The target is Glyoxalase domain-containing protein 5.

Target sequence: MIKRLDHLVLTVRDVQATCAFYTRYLQMELITFKGDRKALKFGQQKINLHQYGNEFEPKAHHPTPGSGDLCFITSEPIKLIQTRLESKGIRLEEGPVQRTGANGPILSIYFRDPDGNLLELSNEL

Starting antibody Fv, numbered sequentially along each chain: VH: QVQLVQSGAEVKKPGASVKVSCKASGYISAYDQIHWVRQAPGQGLEWMGWIYLVDGKANYAQKVQGRVTMTADTSTSTAYMDLRSLRSDDTAVYYCARAFLYLAFDVWGQGTTVTVSS VL: DIVMTQTPLSLSVTPGQPASISCKSSQSLLDSDGYEDLYWYLQKPGQPPQLLIYEASNRASGVPDRFSGSGSGTDFTLKISRVEAEDVGIYYCMQFLNLLSTFGQGTKVEIK

Predicted starting complex, target first:
């Protein structure tokens, strides 16, 4: 029945700041659609962005900046990513540390995006 | 949109201290830093250090380390720069400026004139 | 510290003529992501500095297209294709490698 997550929506306090963060540090592709709507594409998924206080309908009942807790799988070595992010002022909350992923053990680092969403980047082990 | 408003001018004697405030308005992210930059009369810009507004972690320029303390009040989104043991060559306009990741100093405060004289 | 050296330190320009300012760093400003961490600011008389160019070649919002930045590594240039009266002030280059900052000495631009 369900094959995969096609997309999720983040409600953010500043759409331009979120776009700058995810494109620069997570290497996601910025997409503009329906005139002025922004999304961040990676692999076969995307994150659509809603401006807090001016969300597109239909929307979540409680669109809340900073409520996200997301894990992304990457093939780039986590230690290399950690060094690069720290040199750019990204502050790790935790890691590298082993965790349980959907398909087995993963090696993860954790940090925050501009709204305080928790982001986890992981290598599959 | 972020705006920065600084406290008013100060006149101090040598040996005193001064505390300059910088209030940020608008949304403040986890990656907003407040940088302090001073400019002595007729001179160029001198970077003094930075502070994160969300948790108050700071980094200081080597030249001013030991005499400067930067603090933040997260509840009011206000950064402070406290300069101690003032000397006449600390007379300058003190600016705060925002950095957001790679966007360095895209927003500046209006400046605070500090005059140190006997 | 990374030393930033501007030339010239002063420049008098006839209105409508081009101007060019050089900025040289004591070490490469290329970061690990391939961006040049070099910035240009204009300080008009009696005002705080304002951002003109970020990452060597990108104009900040609202900056006229007569301003352009170029260069890489240790050697950078700001050009004004046609200087106008409102362009008077002091121009600074700045490096921001690893979130540390160093300014050049400044270049004063005046109208003849």
């Amino acid at each position: 029945m369900i094959k995969r997550l096609d997309h999720l929506v983040l409600t953010v306090r500043d759409v331009q700041a979120t776009c700058a963060f995810y494109t620069r540090y997570l290497q996601m592709e910025l997409i503009t659609f329906k005139g002025d709507r922004k999304a961040l594409k990676f692999g076969q998924q995307k994150i659509n962005l809603h401006q807090y206080g001016n969300e597109f309908e239909p929307k979540a009942h409680h669109p809340t900046p900073g409520s996200g807790d997301l894990c992304f799988i990457t093939s780039e070595p986590i230690k290399l990513i950690q060094t690069r992010l720290e040199s750019k002022g990204i502050r790790l909350e935790e890691g590298p540390v082993q965790r349980t992923g959907a398909n087995g053990p993963i090696l993860s680092i954790y940090f925050r995006d501009p709204d305080g969403n928790l982001l986890e980047l992981s290598n599959e082990l | 949109q972020v705006q920065l408003v600084q406290s008013g001018a100060e006149v101090k004697k040598p040996g005193a201290s001064v505390k300059v405030s910088c209030k940020a308005s608008g949304y403040i992210s986890a990656y907003d830093q407040i940088h302090w930059v001073r400019q002595a009369p007729g001179q160029g810009l001198e970077w003094m250090g930075w502070i994160y507004l969300v948790d108050g972690k700071a980094n200081y320029a080597q030249k001013v380390q030991g005499r400067v303390t930067m603090t933040a009040d997260t509840s009011t989104s206000t950064a402070y720069m406290d300069l101690r043991s003032l000397r006449s060559d600390d007379t300058a306009v003190y600016y705060c400026a925002r950095a957001f990741l790679y966007l360095a100093f895209d927003v500046w405060g209006q400046g605070t004139t500090v005059t140190v004289s006997s | 510290d990374i030393v930033m050296t501007q030339t010239p330190l002063s420049l008098s320009v006839t209105p409508g003529q081009p101007a060019s300012i050089s900025c040289k760093s004591s070490q490469s400003l290329l970061d690990s992501d391939g961006y040049e961490d070099l910035y240009w600011y204009l300080q008009k008389p009696g005002q705080p500095p304002q951002l003109l160019i970020y990452e060597a070649s990108n104009r900040a919002s609202g900056v006229p297209d007569r301003f352009s930045g170029s260069g890489s590594g240790t050697d950078f240039t700001l050009k004004i294709s046609r200087v106008e009266a409102e362009d008077v002030g002091i121009y600074y280059c700045m490096q921001f490698l690893n979130l540390l900052s160093t300014f050049g000495q400044g270049t004063k631009v005046e109208i003849k």

All structures and binding effects here are computed, not measured.

## Variant 1

Problem: Heavy Tyr31 rests against target Phe21, Ile90 and Arg112 through Pro114, hydrogen-bonding to Arg112's backbone. Light Ser32 grazes target Arg84 and Ser87. In which direction does heavy Tyr31→Trp + light Ser32→Ala move binding?

Solution: Downward, by prediction, so the start remains the incumbent, the best design so far. No reliable pose emerges, but tryptophan may be too bulky here.

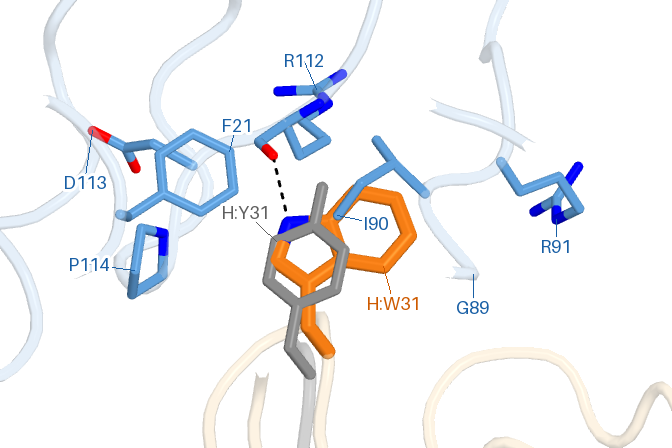
Heavy Tyr31→Trp beside target Phe21, Ile90 and Arg112, with the old side chain gray, the new orange and target residues blue. Each close-up shows one of several predicted models, with close polar atoms joined by dashes; a bond that most other predictions lack is treated as absent in the text.

## Variant 2

Problem: Heavy Tyr102 touches target Ala20 and, like light Tyr35, target Arg24. How does binding shift, if at all, with heavy Tyr102→Asp + light Tyr35→Glu?

Solution: Predicted binding shifts downward. Acids might seem to suit arginine, but the structure is too uncertain to explain the result.

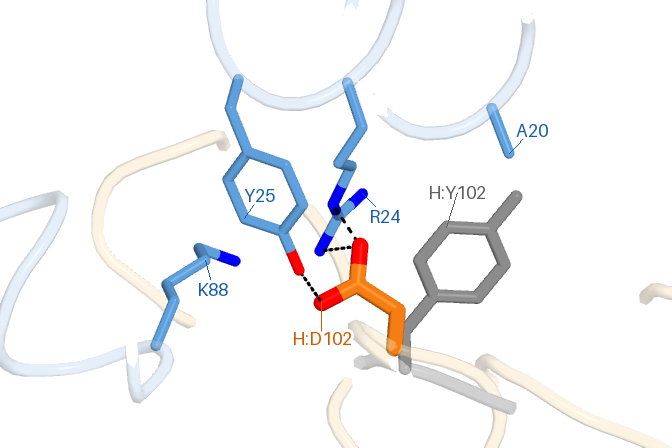
Heavy Tyr102→Asp beside target Ala20 and Arg24.

## Variant 3

Problem: Light Tyr35 leans on target Arg24, and light Leu99 brushes target Lys88 and Gly89. Does light Tyr35→Asp + light Leu99→Met help or harm?

Solution: Neither, really, in the model, and the incumbent stays. The aspartate forms salt bridges with target Arg24 and Lys88, while the methionine meets target Gly89. Charge pairing may merely compensate for lost aromatic packing.

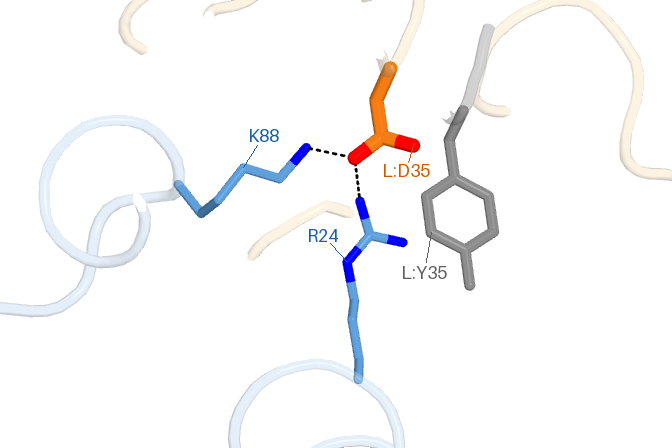
Light Tyr35→Asp beside target Arg24 and Lys88.

## Variant 4

Problem: Heavy Tyr52 hydrogen-bonds to target Gly89's backbone and touches Arg91; heavy Phe100 contacts target Ala17 and Pro114. Light Asp37 and Asn98 graze target Lys88 and Ser87, respectively. Is heavy Tyr52→Trp + heavy Phe100→Ile + light Asp37→Glu + light Asn98→Leu predicted to bind more strongly?

Solution: No, it is expected to bind more weakly. With four swaps and no dependable pose, the cause is unclear.

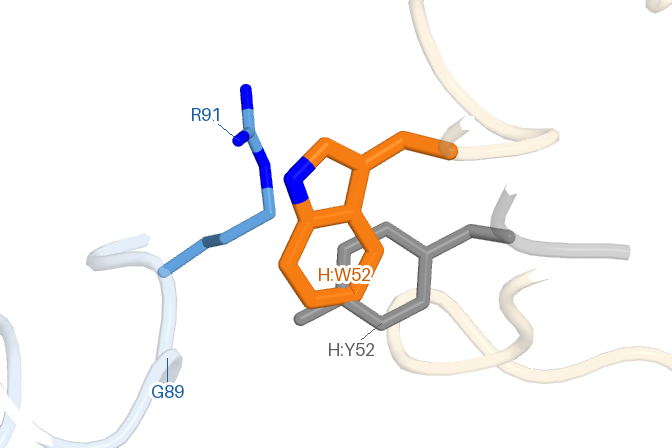
Heavy Tyr52→Trp beside target Gly89 and Arg91.

## Variant 5

Problem: Heavy Tyr52 contacts target Gly89 and Arg91; heavy Tyr102 contacts target Ala20 and Arg24. Any binding benefit from heavy Tyr52→Pro + heavy Tyr102→Gln?

Solution: Yes, a large predicted benefit, making this the incumbent. The proline holds no lasting contact, while the glutamine touches target Arg24 and bonds through its backbone to target Tyr25. The binder repositions, pairing heavy Arg98 with target Asp14 but losing some contacts with target Pro114. That repositioning may matter more than either side chain.

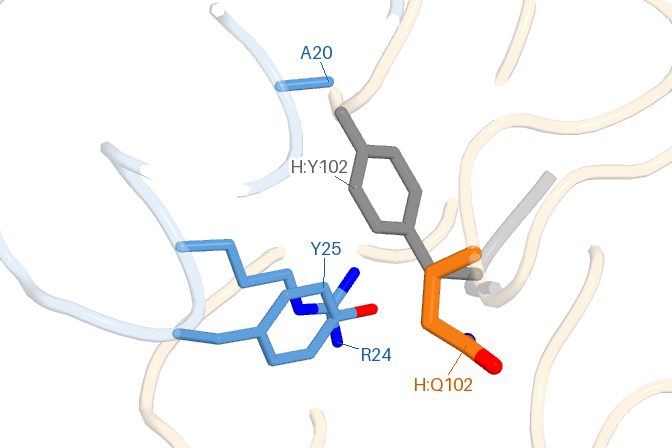
Heavy Tyr102→Gln beside target Arg24 and Tyr25.

## Variant 6

Problem: Heavy Ala30 and Pro52 lack stable contacts, heavy Tyr31 engages target Ile90 and Arg112, and heavy Gln102 meets target Arg24 and Tyr25. Would heavy Ala30→Pro + heavy Tyr31→Asn + heavy Pro52→Tyr + heavy Gln102→Tyr make binding weaker or stronger?

Solution: Stronger, by prediction. This new incumbent undoes both previous swaps and shifts again, losing the bridge to target Asp14. The tyrosines regain their contacts, and heavy Tyr27 and Ser29 bond to target Pro114's backbone. Heavy Pro30 packs against target Arg112 and Gly116, while heavy Asn31 bonds to the backbones of target Arg91 and Arg112. Proline may stiffen the loop while the compact amide reaches the backbone, though neither effect is isolated.

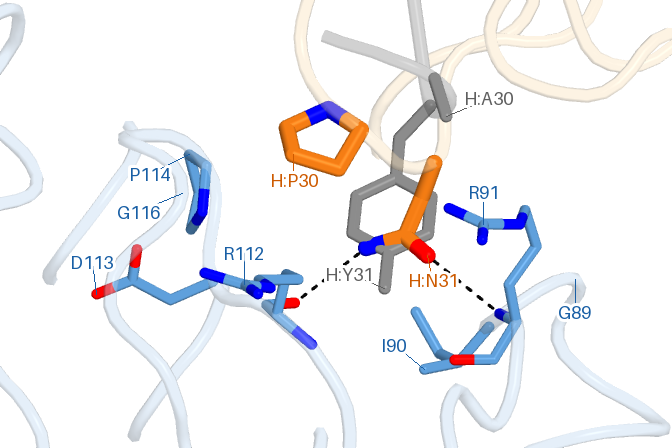
Heavy Ala30→Pro + heavy Tyr31→Asn beside target Arg91, Arg112 and Gly116.

## Variant 7

Problem: Heavy Ser29 bonds to target Pro114's backbone; heavy Pro30 touches target Arg112 and Gly116. Which way does heavy Ser29→Asp + heavy Pro30→Arg move binding?

Solution: Downward: modelled binding deteriorates. The aspartate loses the hydrogen bond. The arginine pairs with target Glu93 but sits near target Arg112, where repulsion may offset that gain.

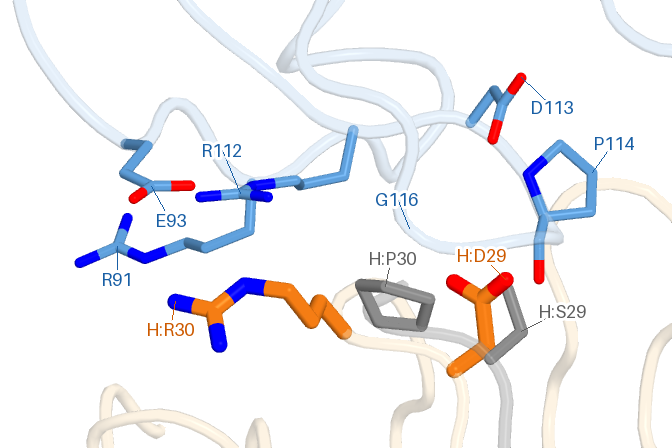
Heavy Ser29→Asp + heavy Pro30→Arg beside target Glu93, Arg112 and Pro114.

## Variant 8

Problem: Light Asp33 forms salt bridges with target Arg84 and Lys88; light Phe96 has no consistent target contact. How does binding respond to light Asp33→Ala + light Phe96→Tyr?

Solution: Predicted binding shifts upward, and both swaps join the incumbent. Neither new residue steadily touches the target, but light Asp37 now pairs with target Lys88, and heavy Leu101 trades target Ala17 for Tyr25 and Gly89. The benefit may be indirect, through neighbors settling differently.

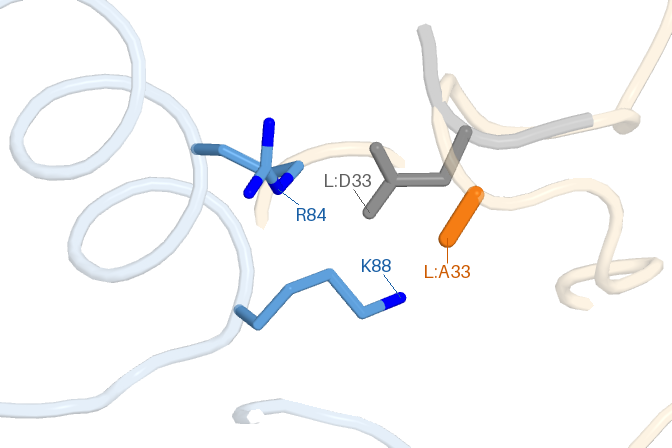
Light Asp33→Ala beside target Arg84 and Lys88.

## Variant 9

Problem: Heavy Ser29 bonds to target Pro114. Heavy Tyr102 touches target Ala20 and Arg24, its backbone bonding to target Tyr25. Does heavy Ser29→Ala + heavy Tyr102→His help or harm?

Solution: Neither, by prediction, so the incumbent stands. Both hydrogen bonds disappear while the histidine keeps target Arg24, suggesting that those bonds are dispensable.

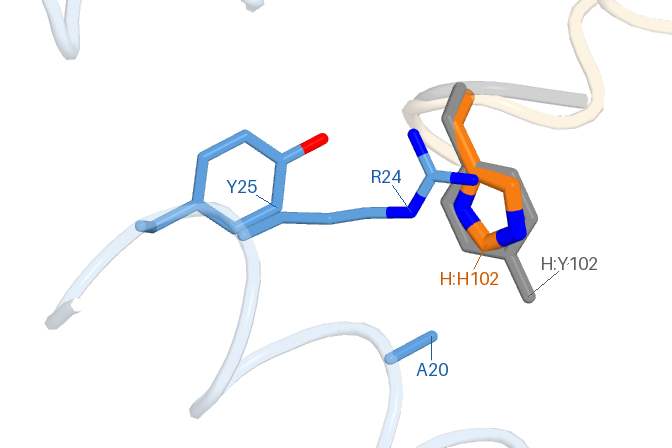
Heavy Tyr102→His beside target Ala20, Arg24 and Tyr25.

## Variant 10

Problem: Heavy Tyr27 lies against target Arg13 and Asp115, bonding to the backbones of Pro114 and Asp115. Light Tyr35 touches target Arg24. Is heavy Tyr27→Gln + light Tyr35→Asp predicted to bind more strongly?

Solution: No, predicted binding weakens. The glutamine retains only target Arg13, while the aspartate again bridges target Arg24 and Lys88. Since variant 3 tolerates that aspartate, suspicion falls on losing heavy Tyr27.

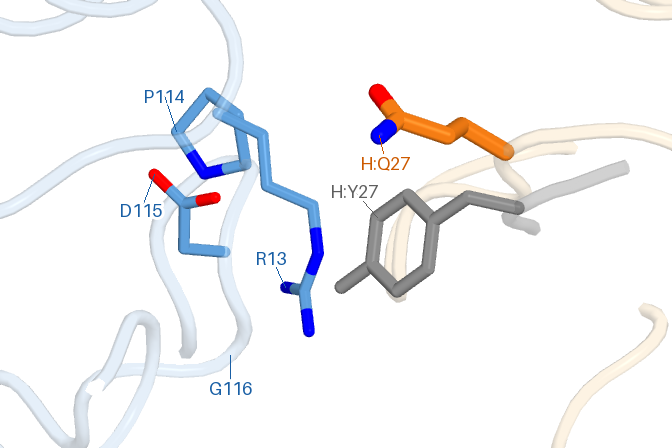
Heavy Tyr27→Gln beside target Arg13, Pro114 and Asp115.

## Variant 11

Problem: Heavy Val54 touches target Arg91; heavy Tyr102 engages target Ala20, Arg24 and Tyr25. Any benefit from heavy Val54→Ile + heavy Tyr102→Pro?

Solution: None; it is a predicted liability. Both positions keep their packing, but the bond to target Tyr25 goes, and heavy Leu101 leaves target Phe21. Variant 9 loses that bond harmlessly, so loop distortion by proline seems a likelier cause.

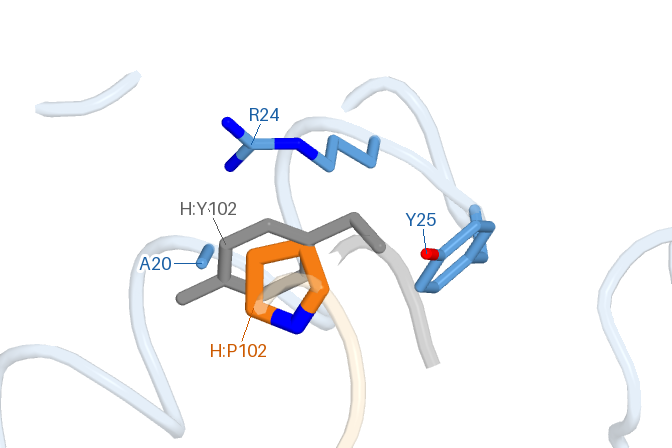
Heavy Tyr102→Pro beside target Ala20, Arg24 and Tyr25.

## Variant 12

Problem: Heavy Ser29 and Tyr52 bond to target Pro114 and Gly89, respectively. Heavy Asp55 pairs with target Arg91, and heavy Leu101 nestles against target Phe21, Tyr25 and Gly89. Would heavy Ser29→Tyr + heavy Tyr52→Gln + heavy Asp55→Met + heavy Leu101→Val make binding weaker or stronger?

Solution: Much weaker, by prediction. The new tyrosine bonds to target Arg112's backbone, but the valine misses target Gly89. Target Arg91 touches the methionine yet loses its salt bridge and its packing with heavy positions 52 and 54, plausibly a major cost.

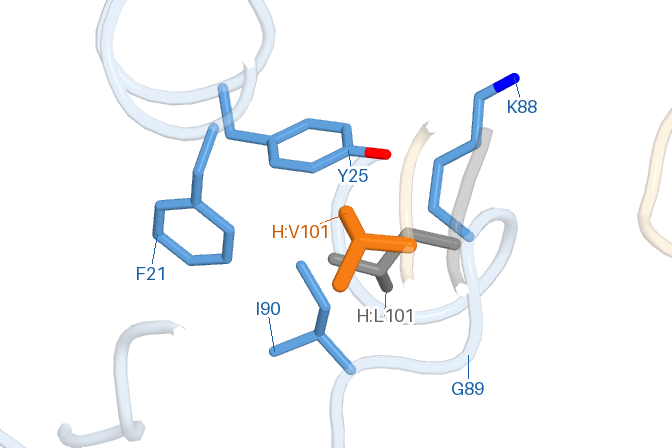
Heavy Leu101→Val beside target Phe21, Tyr25 and Gly89.

## Variant 13

Problem: Heavy Tyr27 engages target Arg13, Pro114 and Asp115, and heavy Val54 touches target Arg91. Light Tyr35 meets target Arg24, and light Asn98 grazes target Ser87. Which way does heavy Tyr27→Glu + heavy Val54→Trp + light Tyr35→Glu + light Asn98→Gln move binding?

Solution: Sharply downward, in the model. The tryptophan and glutamine preserve the old contacts. Heavy Glu27 pairs with target Arg13 but forfeits the backbone bonds, and light Glu35 scarcely reaches target Arg24. Charge seems a poor substitute for these two rings together.

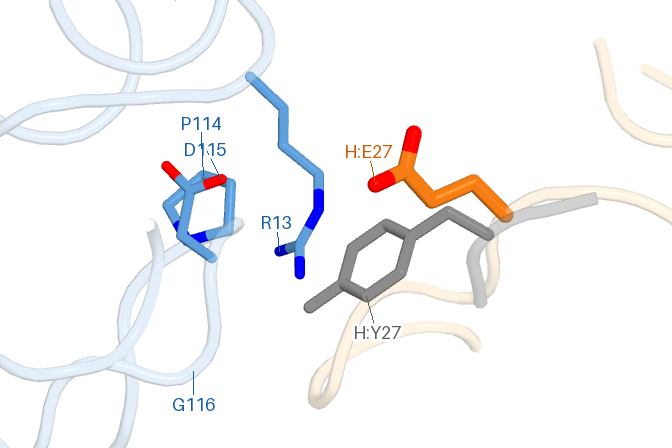
Heavy Tyr27→Glu beside target Arg13, Pro114 and Asp115.

## Variant 14

Problem: Heavy Ser29 bonds to target Pro114, and heavy Asn31 to target Arg91 and Arg112. Heavy Val54 touches target Arg91; light Ala33 has no stable contact. How does binding shift with heavy Ser29→Thr + heavy Asn31→Tyr + heavy Val54→Thr + light Ala33→Asp?

Solution: Predicted binding shifts far downward. Both threonines only skim the target, and the aspartate touches target Lys88. The tyrosine adds packing but loses the bond to target Arg91. Its bulk may displace neighbors, since heavy Tyr27 and Tyr52 also lose hydrogen bonds.

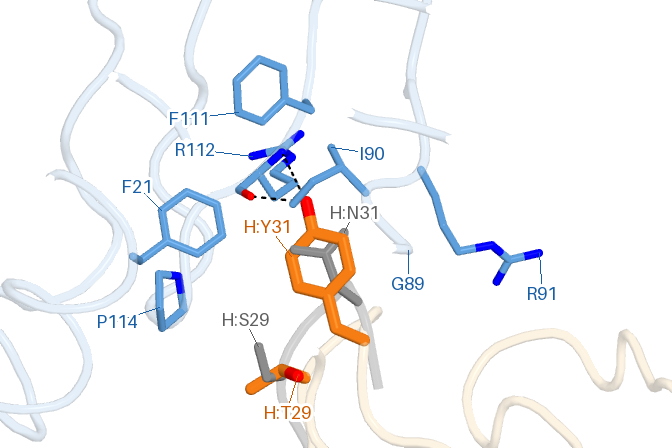
Heavy Ser29→Thr + heavy Asn31→Tyr beside target Arg91, Arg112 and Pro114.

## Variant 15

Problem: Heavy Ser29 bonds to target Pro114; light Glu55 pairs with target Arg24. Does heavy Ser29→Ile + light Glu55→Tyr help or harm?

Solution: It greatly harms predicted binding. Removing the salt bridge may contribute, but there is no trustworthy pose to check.

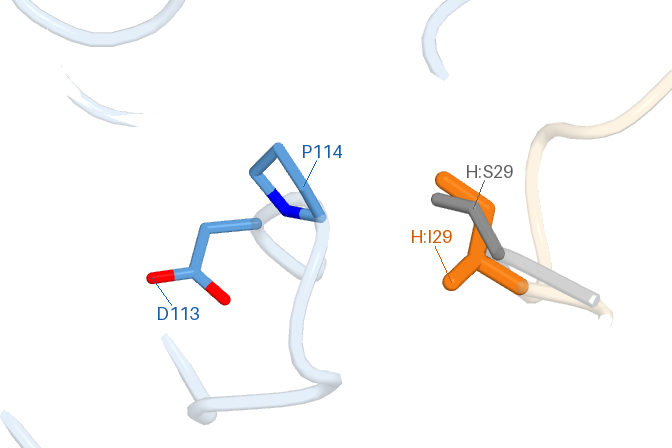
Heavy Ser29→Ile, overlaid on the incumbent's pose, beside target Asp113 and Pro114.

## Variant 16

Problem: Heavy Pro30 touches target Arg112 and Gly116; heavy Tyr52 engages target Gly89 and Arg91. Is heavy Pro30→Gln + heavy Tyr52→Asp predicted to bind more strongly?

Solution: No, computed binding is weaker. The glutamine hydrogen-bonds to target Arg91 and the aspartate pairs with it, but heavy Asp55 loses its own bridge there. One salt bridge seemingly just replaces another, at the cost of the ring's contacts.

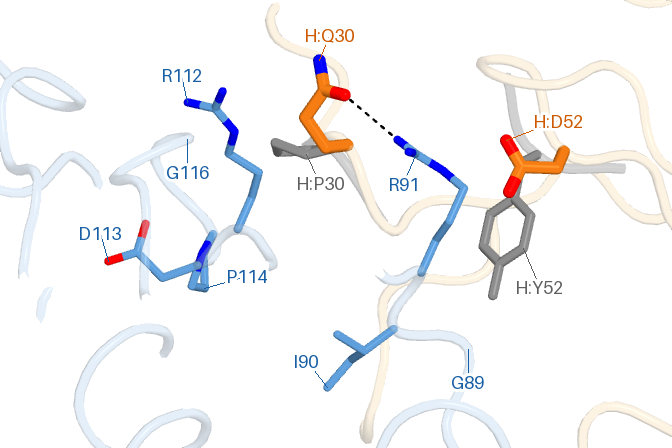
Heavy Pro30→Gln + heavy Tyr52→Asp beside target Gly89, Arg91 and Arg112.

## Variant 17

Problem: Heavy Ser29 bonds to target Pro114; heavy Leu101 touches target Phe21, Tyr25 and Gly89. Any benefit from heavy Ser29→Tyr + heavy Leu101→Tyr?

Solution: None; the model predicts a liability. Heavy Tyr29 rests on target Pro114, and heavy Tyr101 exchanges target Gly89 for Ile90 and Pro114. Heavy Tyr27, Pro30 and Phe100 each lose a contact, suggesting crowding.

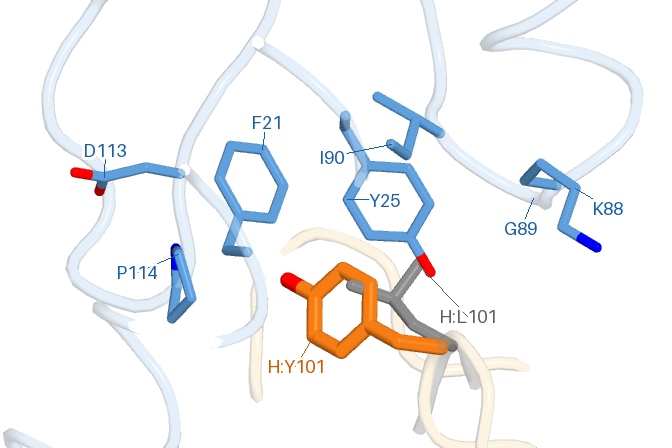
Heavy Leu101→Tyr beside target Phe21, Tyr25, Ile90 and Pro114.

## What the target wants

Variant 8 is the overall best, predicted to bind far better than the start. It carries heavy Ala30→Pro + heavy Tyr31→Asn + light Asp33→Ala + light Phe96→Tyr.

Final sequence: VH: QVQLVQSGAEVKKPGASVKVSCKASGYISPNDQIHWVRQAPGQGLEWMGWIYLVDGKANYAQKVQGRVTMTADTSTSTAYMDLRSLRSDDTAVYYCARAFLYLAFDVWGQGTTVTVSS VL: DIVMTQTPLSLSVTPGQPASISCKSSQSLLDSAGYEDLYWYLQKPGQPPQLLIYEASNRASGVPDRFSGSGSGTDFTLKISRVEAEDVGIYYCMQYLNLLSTFGQGTKVEIK

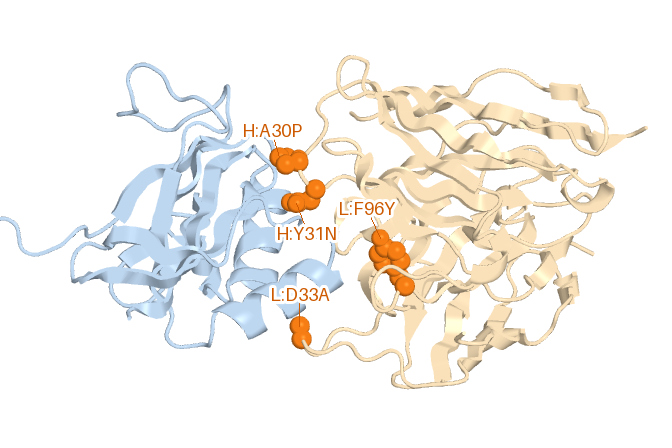
The final complex, with the target pale blue, the binder pale orange and side chains that differ from the start as orange spheres.

Because every variant combines swaps, single-position preferences are inferences. The predictions favor tyrosine at heavy 27, proline at 30 and compact asparagine at 31, fitted along target Arg112 through Gly116, with a small residue at heavy 29. They favor surrounding target Arg91 with both packing and charge, from heavy Tyr52, Val54 and Asp55.

Against the target helix spanning Ala17 to Tyr25, they favor hydrophobic heavy Phe100, medium-sized heavy Leu101 and an aromatic ring at heavy 102, with light Tyr35 and Glu55 flanking target Arg24. Light Asp31 and Asp37 pair with target Lys88, and an acid at light 33 appears unnecessary.

The predictions disfavor bulky rings at heavy 29, 31 and 101, proline at heavy 102, positive charge beside target Arg112, and trading the heavy chain's contacting tyrosines for acids.